# A nanobody against a SnoaL-like protein, side chain by side chain

The target, a SnoaL-like protein from Paludibacterium: MNHANLVTEALQTVLSGATEPGLVERYFAPSYTQLVDGKQLDYTSFVRHLATLHQRVESLDLRIDQLIAQDDKVVSVHYVTVKKSDATQTFYKVIAVFTIQAGRIVRCEELTRLEQGDNVDRDLGSC

The starting nanobody: QVQLQESGGGLVEAGGSLRLSCLGSGLISSFIYVGWFRQAPGKEREFVASILSSDGYKNYADSVKGRFTISRDNAKNTVYLQMSSLKPEDTAVYYCAGLSSSGKYVWGQGTQVTVSS

Structure prediction before any mutation:
């Protein structure tokens, strides 16, 4: 699978709430680290964050605007719309750099900007 | 929307084997993955096994590793669950499910598997 398709499928899978044992491991290496707006997560914290995120929201919609792949890097510009159980929606723009080794994502560094919604929901747009 | 239909359930003695089939009304390769889930009486539905459409990556629940094998035959548009060394604890309704690219599951109606001691 080429690097751009790997990142696309990884984003679609984790944002859909499909976090069954082994699916996250298909896309993300155990050595995975994530840097979001100066805050770093390791693999275990990332998996826990995904589980918590999907408990807090009713749905997440992903729209990938751009993907640029070269060598071991993929840069995405994508948007996440979060719908909470009270029908409120927040809209985020994400620019992320993924590093891939041996067919798995080993690092993501991203900036996430709230485009619409309450500031208290800023952490909901992070992958 | 692709619909899923399970078959192959039944009554089997402990230690025995069964093969479940999941047939799609359209291309099952349109799902991100196809998997099997099960629900025993009075319990919540639990994951059993899955196979990715993109590369055939297989994933199993710990309780079935080494005993169950998931496979796919694209020519027959079918996903199989080969169950071996069956235990009474494996008694459940088994459901086939596909994860669509929109992030929603499509569920079959289920097939009963009963393992007698």
């Amino acid at each position: 699978m080429n690097h751009a398709n790997l990142v696309t499928e990884a984003l679609q899978t984790v944002l859909s709430g499909a976090t069954e044992p082994g699916l996250v491991e298909r896309y993300f290496a155990p050595s995975y680290t994530q840097l979001v707006d100066g805050k770093q997560l390791d693999y275990t914290s990332f998996v826990r964050h995904l589980a918590t995120l999907h408990q807090r929201v009713e749905s997440l919609d992903l729209r990938i605007d751009q993907l640029i792949a070269q060598d071991d890097k993929v840069v995405s510009v994508h948007y996440v719309t979060v719908k909470k159980s009270d029908a409120t929606q927040t809209f985020y723009k994400v620019i992320a750099v993924f590093t891939i080794q041996a067919g798995r994502i080993v690092r993501c560094e991203e900036l996430t900007r709230l485009e619409q919604g309450d500031n208290v929901d800023r952490d909901l747009g992070s992958c | 929307q692709v619909q899923l239909q399970e078959s192959g359930g039944g009554l089997v003695e402990a230690g025995g084997s069964l093969r479940l089939s999941c047939l799609g009304s359209g291309l099952i390769s349109s799902f991100i993955y196809v998997g099997w889930f099960r629900q025993a009486p009075g319990k919540e539905r639990e994951f059993v096994a899955s196979i990715l459409s993109s590369d055939g990556y297989k994933n199993y629940a710990d309780s079935v590793k080494g005993r169950f094998t998931i496979s796919r035959d694209n020519a027959k548009n079918t996903v199989y669950l080969q169950m071996s060394s069956l235990k009474p604890e494996d008694t459940a309704v088994y459901y086939c499910a596909g994860l669509s690219s929109s992030g929603k599951y499509v569920w079959g109606q289920g097939t009963q598997v009963t393992v007698s001691s």

The site combines a target loop, Glu20, Pro21 and Gly22, with the helical residues Glu9, Gln12, Leu23 and Arg26. The nanobody meets it with all three binding loops (CDR1, CDR2 and CDR3) and its framework Phe47. Numbering is sequential along each chain and follows no antibody scheme.

Every structure and outcome here is computed, and none is measured. Each variant makes one or two replacements in the working design, the best nanobody so far, and is compared with it.

## CDR2 and CDR1 against the helices and loop

With leucine 52 to glutamate and tyrosine 57 to tryptophan, predicted engagement of the target wanes sharply. Binder Leu52 rests against target Leu23 and Arg26, while binder Tyr57 lies along that arginine and hydrogen-bonds to the backbone of target Gly22. The variant has no reliable placement. A charge in a greasy contact or an oversized ring could each be responsible.

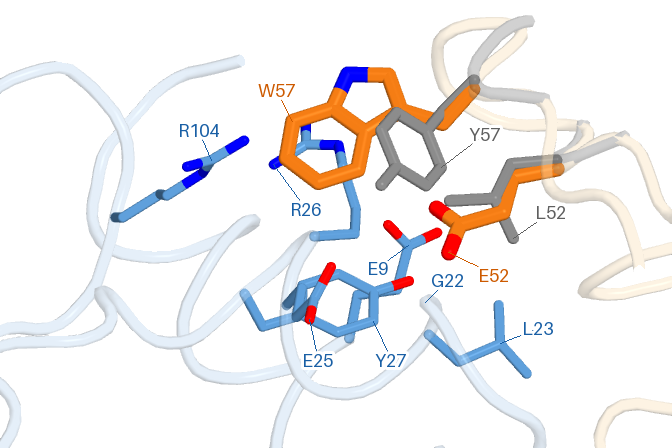
Leucine 52 to glutamate and tyrosine 57 to tryptophan, overlaid on the earlier pose, with old side chains gray, new ones orange, and target Gly22, Leu23 and Arg26 blue. Dashes in these pictures mark polar contacts in a single prediction; only those that persist from model to model count as bonds in the text.

The predicted outcome of aspartate 55 to serine with lysine 58 to threonine is a large loss. Binder Asp55 forms a salt bridge with target Arg26, whereas binder Lys58 has no consistent partner. Removing the charge pair without compensation may matter, but the new complex is uncertain and the replacements are not tested separately.

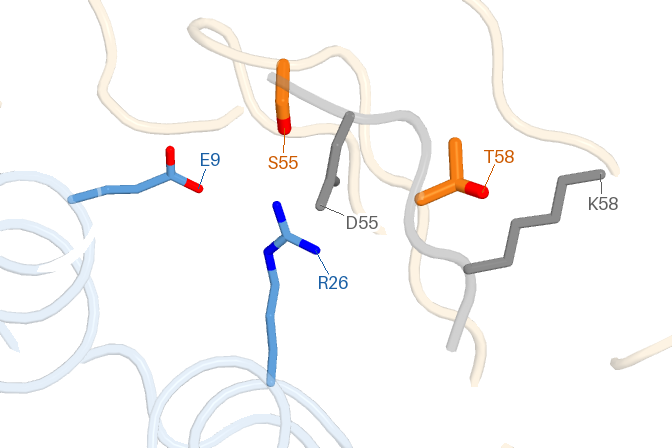
Aspartate 55 to serine and lysine 58 to threonine, with target Glu9 and Arg26.

With tyrosine 33 to glutamate, the binder is predicted to fall far short of the working design. Binder Tyr33 hydrogen-bonds to target Glu20 and touches target Leu23. The variant finds no convincing fit, plausibly because its new carboxylate repels that of Glu20.

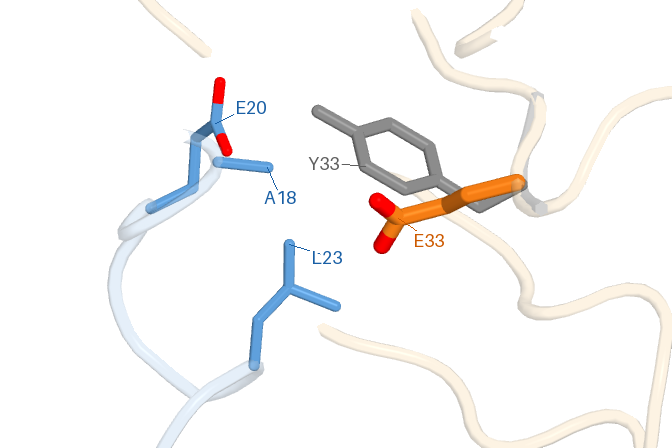
Tyrosine 33 to glutamate, overlaid on the earlier pose, with target Ala18, Glu20 and Leu23.

Consider serine 54 to tyrosine: it greatly hurts predicted binding. The small hydroxyl of binder Ser54 hydrogen-bonds to target Glu9. Tyrosine holds its hydroxyl much farther out and probably cannot reproduce that geometry, though its contacts cannot be assigned.

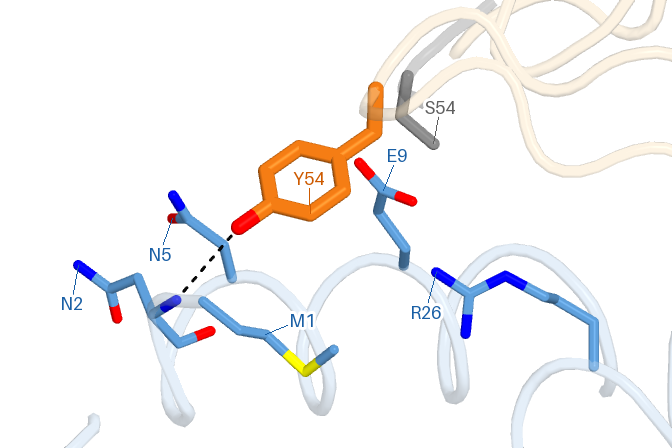
Serine 54 to tyrosine, with target Met1, Asn5 and Glu9.

## CDR3 near target Gln12

Serine 101 to lysine appears to boost predicted binding. Binder Ser101 has no stable contact, and the lysine only grazes target Gln12. Its reach or positive charge may suit a site bearing glutamates, but so light a touch does not explain the gain. Lys101 enters the working design.

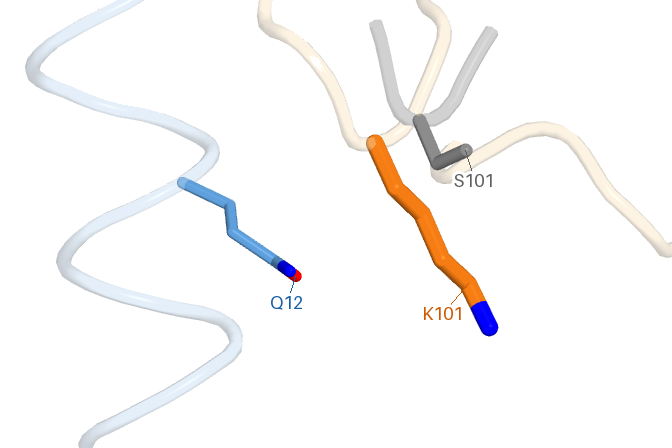
Serine 101 to lysine, with target Gln12.

## The hydroxyl side chains of CDR2

The tyrosine 57 to threonine variant is predicted to perform far worse than the working design, and its position on the target is unresolved. Threonine keeps a hydroxyl but is probably too short to reach the backbone of target Gly22 or to cover target Arg26 as the ring does.

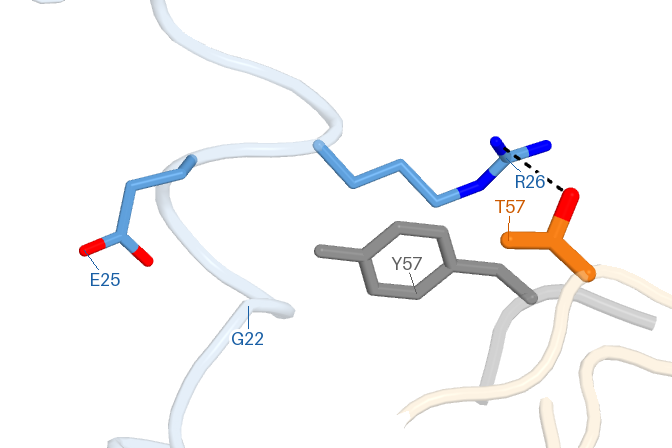
Tyrosine 57 to threonine, with target Gly22, Glu25 and Arg26.

With serine 54 to glycine, modelled engagement drops steeply, leaving no dependable complex. Glycine lacks the hydroxyl that bonds to target Glu9 and may loosen the loop. Excess bulk therefore seems not to be the only hazard here.

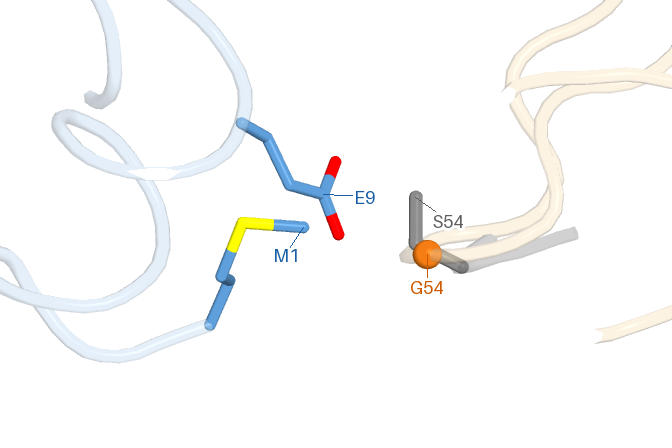
Serine 54 to glycine, with target Met1 and Glu9.

The computed outcome of serine 54 to asparagine with glycine 103 to leucine is a heavy loss. Beforehand, binder Ser54 bonds to target Glu9 and binder Gly103 brushes target Ser16; afterwards, no clear arrangement emerges. The other replacements of Ser54 make it the natural suspect, although the leucine may contribute.

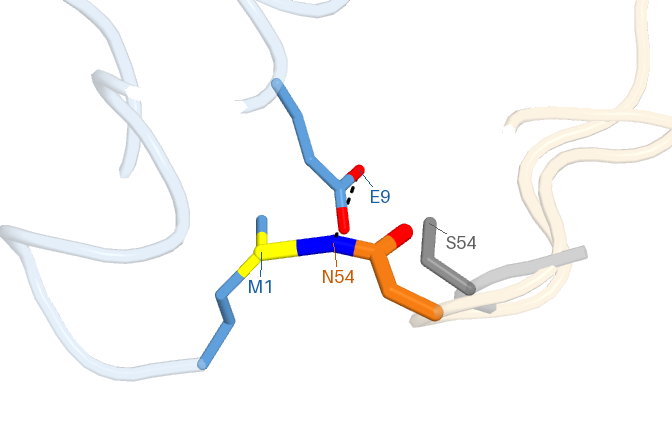
Serine 54 to asparagine, with target Met1 and Glu9.

## Around target Glu20

With tyrosine 33 to threonine, the binder is predicted to outperform the working design. By this stage binder Tyr33 leans on target Ala18 and Leu23 without its bond to target Glu20. Threonine hydrogen-bonds to Glu20 and sits against both it and Leu23. Unlike glutamate, its neutral hydroxyl and methyl seem to suit both neighbours.

The interface also shifts. Binder Ser50 bonds to target Glu20, binder Leu99 meets target Ala18, and binder Gly103 forms a backbone hydrogen bond with target Gly17. Binder Ile32 leaves target Gln12, and binder Tyr57 and Asn59 release target Gly22. Thr33 is kept.

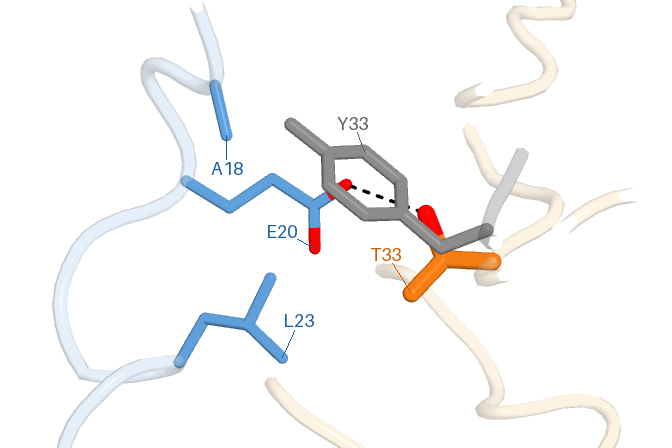
Tyrosine 33 to threonine, with target Ala18, Glu20 and Leu23.

Consider serine 50 to tyrosine with lysine 58 to threonine: the pair helps predicted binding. Binder position 50 trades its bond to target Glu20 for a ring lying against target Glu20 and Leu23, plus hydrogen bonds to the backbones of target Pro21 and Leu23. Neither side chain at binder position 58 holds a contact, so the tyrosine is the likelier cause, though it is not isolated.

Elsewhere, binder Ile32 settles against target Glu9 and binder Tyr105 against target Glu20, while contacts with target Gly17, Ala18 and Thr19 lapse. Both replacements carry forward.

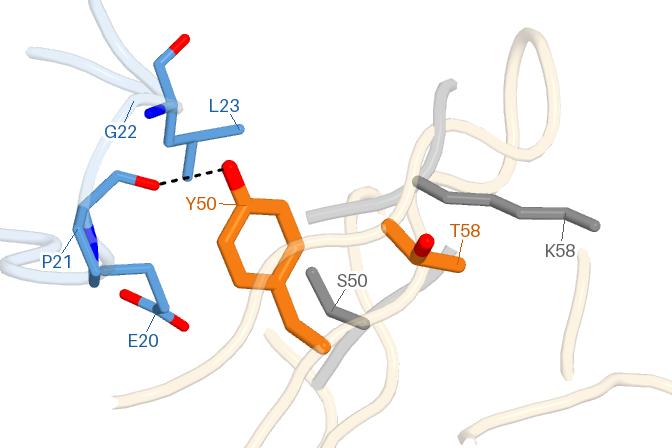
Serine 50 to tyrosine and lysine 58 to threonine, with target Glu20, Pro21 and Leu23.

The tyrosine 50 to lysine variant performs far worse than the working design in the prediction, with no trustworthy placement. Although lysine could pair with target Glu20, it presumably cannot substitute for the ring's broad surface and the bonds to the target backbone.

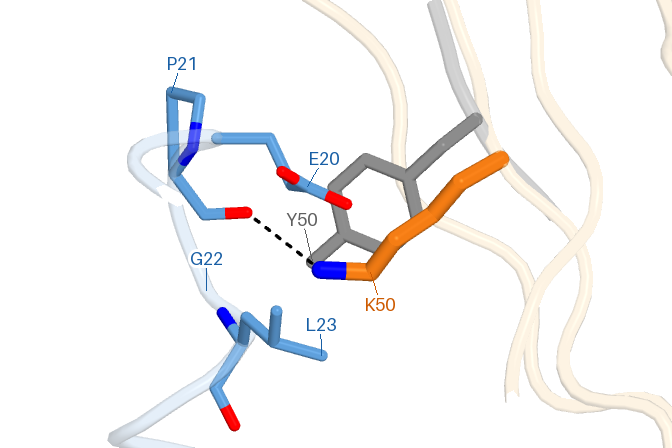
Tyrosine 50 to lysine, with target Glu20, Pro21 and Leu23.

With aspartate 55 to threonine and tyrosine 105 to arginine, predicted engagement intensifies. Binder Tyr105 touches and hydrogen-bonds to target Glu20; arginine forms a salt bridge with it instead, and the bond from binder Thr33 to that glutamate reappears. Binder Thr55 gives up the bridge to target Arg26 and finds no new partner. The new charge pair plausibly outweighs the old one, and both replacements are kept.

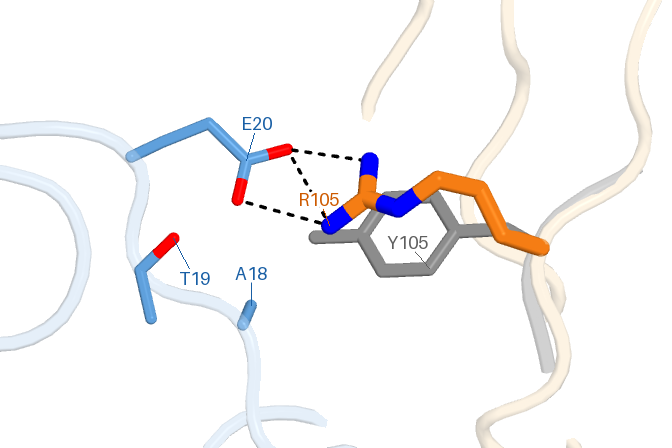
Tyrosine 105 to arginine, with target Ala18, Thr19 and Glu20.

Isoleucine 32 to leucine with arginine 105 to tyrosine appears to compromise predicted binding severely. The variant's contacts are uncertain, but tyrosine cannot form the salt bridge to target Glu20, and the binder no longer has Asp55 to fall back on. Leucine may also fit target Glu9 and Gln12 less well than isoleucine does.

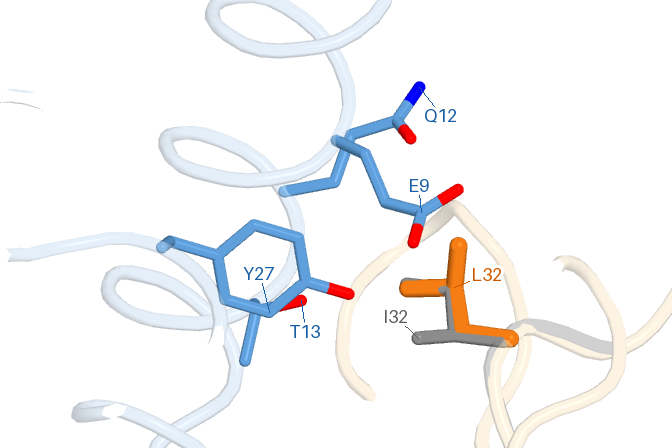
Isoleucine 32 to leucine, overlaid on the earlier pose, with target Glu9, Gln12, Thr13 and Tyr27.

## Beside target Pro21 and Ser16

With asparagine 59 to lysine and glycine 103 to phenylalanine, the binder is predicted to underperform the working design by a wide margin. Binder Lys59 rests on target Pro21 but lacks the asparagine's hydrogen bond to its backbone. Where glycine skims target Ser16, binder Phe103 spreads over target Leu15, Ser16, His54 and Val57 through Leu60.

Binder Leu99 and Arg105 gain contacts with target Ala18 and Thr19, respectively. However, binder Ile32 leaves target Glu9, binder Phe47 leaves target Glu20, and binder Tyr50 loses its bond to target Leu23. The added surface apparently fails to repay these disturbances.

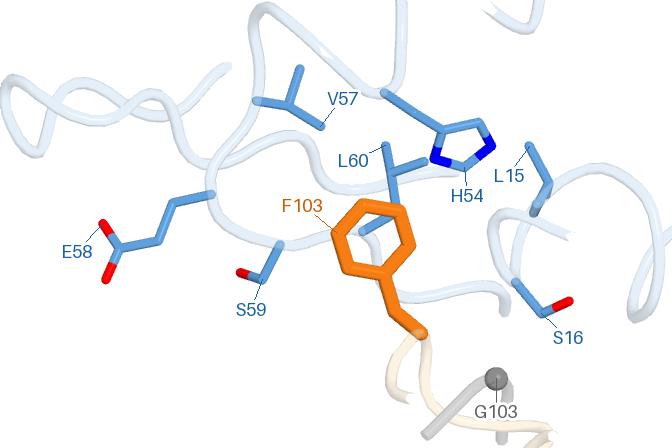
Glycine 103 to phenylalanine, with target Leu15, Ser16, His54, Val57 and Leu60.

Consider asparagine 59 to proline: it badly hurts predicted binding. Proline cannot donate a hydrogen bond and scarcely reaches target Pro21. Binder Phe37 gains a contact with target Glu20, while binder Leu99 loses target Ser16. Both replacements of binder Asn59 remove its bond to the target backbone, suggesting that this bond matters.

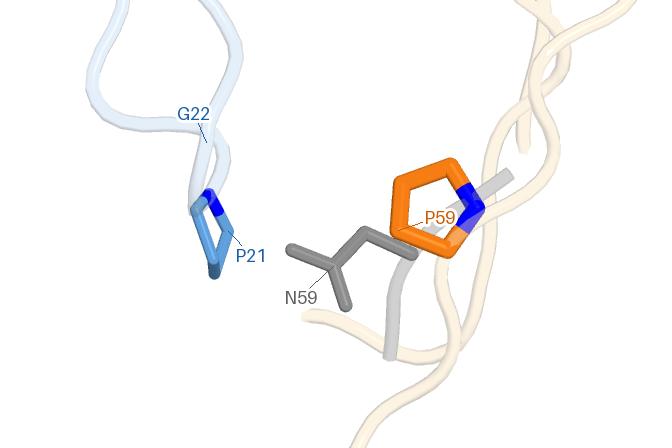
Asparagine 59 to proline, with target Pro21 and Gly22.

Glycine 103 to glutamine appears roughly neutral for predicted binding. Glutamine extends a faint touch on target Ser16 into contact with target Gln12, Leu15 and Ser16, and hydrogen-bonds to the backbone of target Leu62. The cost of ordering a flexible polar side chain may cancel these gains. The working design keeps Gly103.

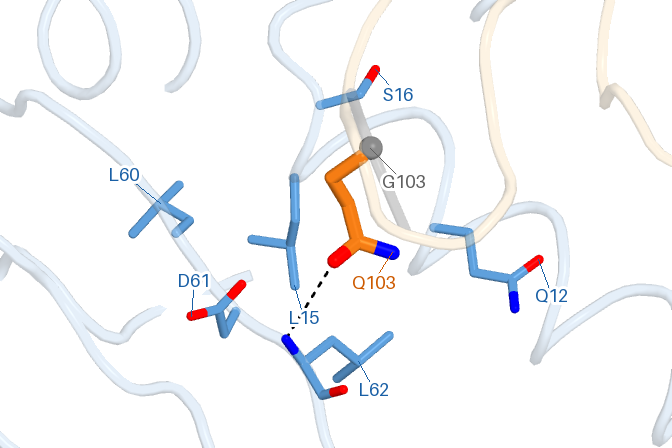
Glycine 103 to glutamine, with target Gln12, Leu15, Ser16 and Leu62.

## The whole interface

The best design overall: QVQLQESGGGLVEAGGSLRLSCLGSGLISSFITVGWFRQAPGKEREFVAYILSSTGYTNYADSVKGRFTISRDNAKNTVYLQMSSLKPEDTAVYYCAGLSKSGKRVWGQGTQVTVSS

It carries tyrosine 33 to threonine, serine 50 to tyrosine, aspartate 55 to threonine, lysine 58 to threonine, serine 101 to lysine and tyrosine 105 to arginine. Its interface is modelled with confidence, and its predicted binding is far better than that of the starting nanobody.

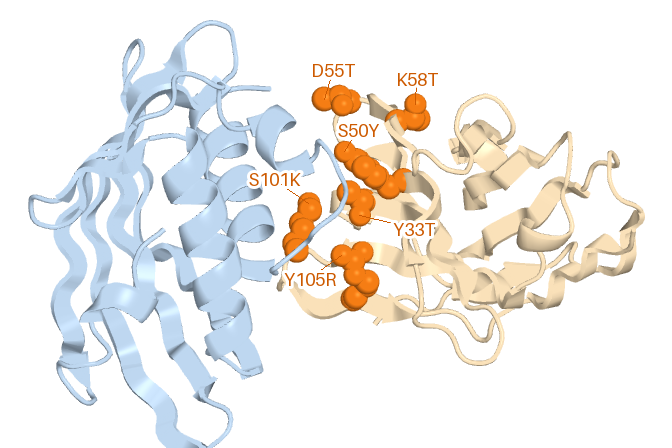
The final complex, with the target pale blue, the binder pale orange and side chains that differ from the start as orange spheres.

The predictions favor a binder that surrounds target Glu20 and its loop, using a small hydroxyl side chain at 33, aromatic rings at 47 and 50, and arginine at 105. They also favor hydrogen bonds from binder Tyr50 and Asn59 to the target backbone. Along the helices, the preferred design holds binder Ser54 at target Glu9, binder Leu52 and Tyr57 against target Arg26, and binder Ile32 and Lys101 against target Gln12.

The same predictions argue against an acid at binder position 33, lysine at 50, a short side chain at 57, and giving up Ser54 or Asn59. Extra bulk at binder position 103 brings no predicted benefit in any variant tried, even when it covers more of the target.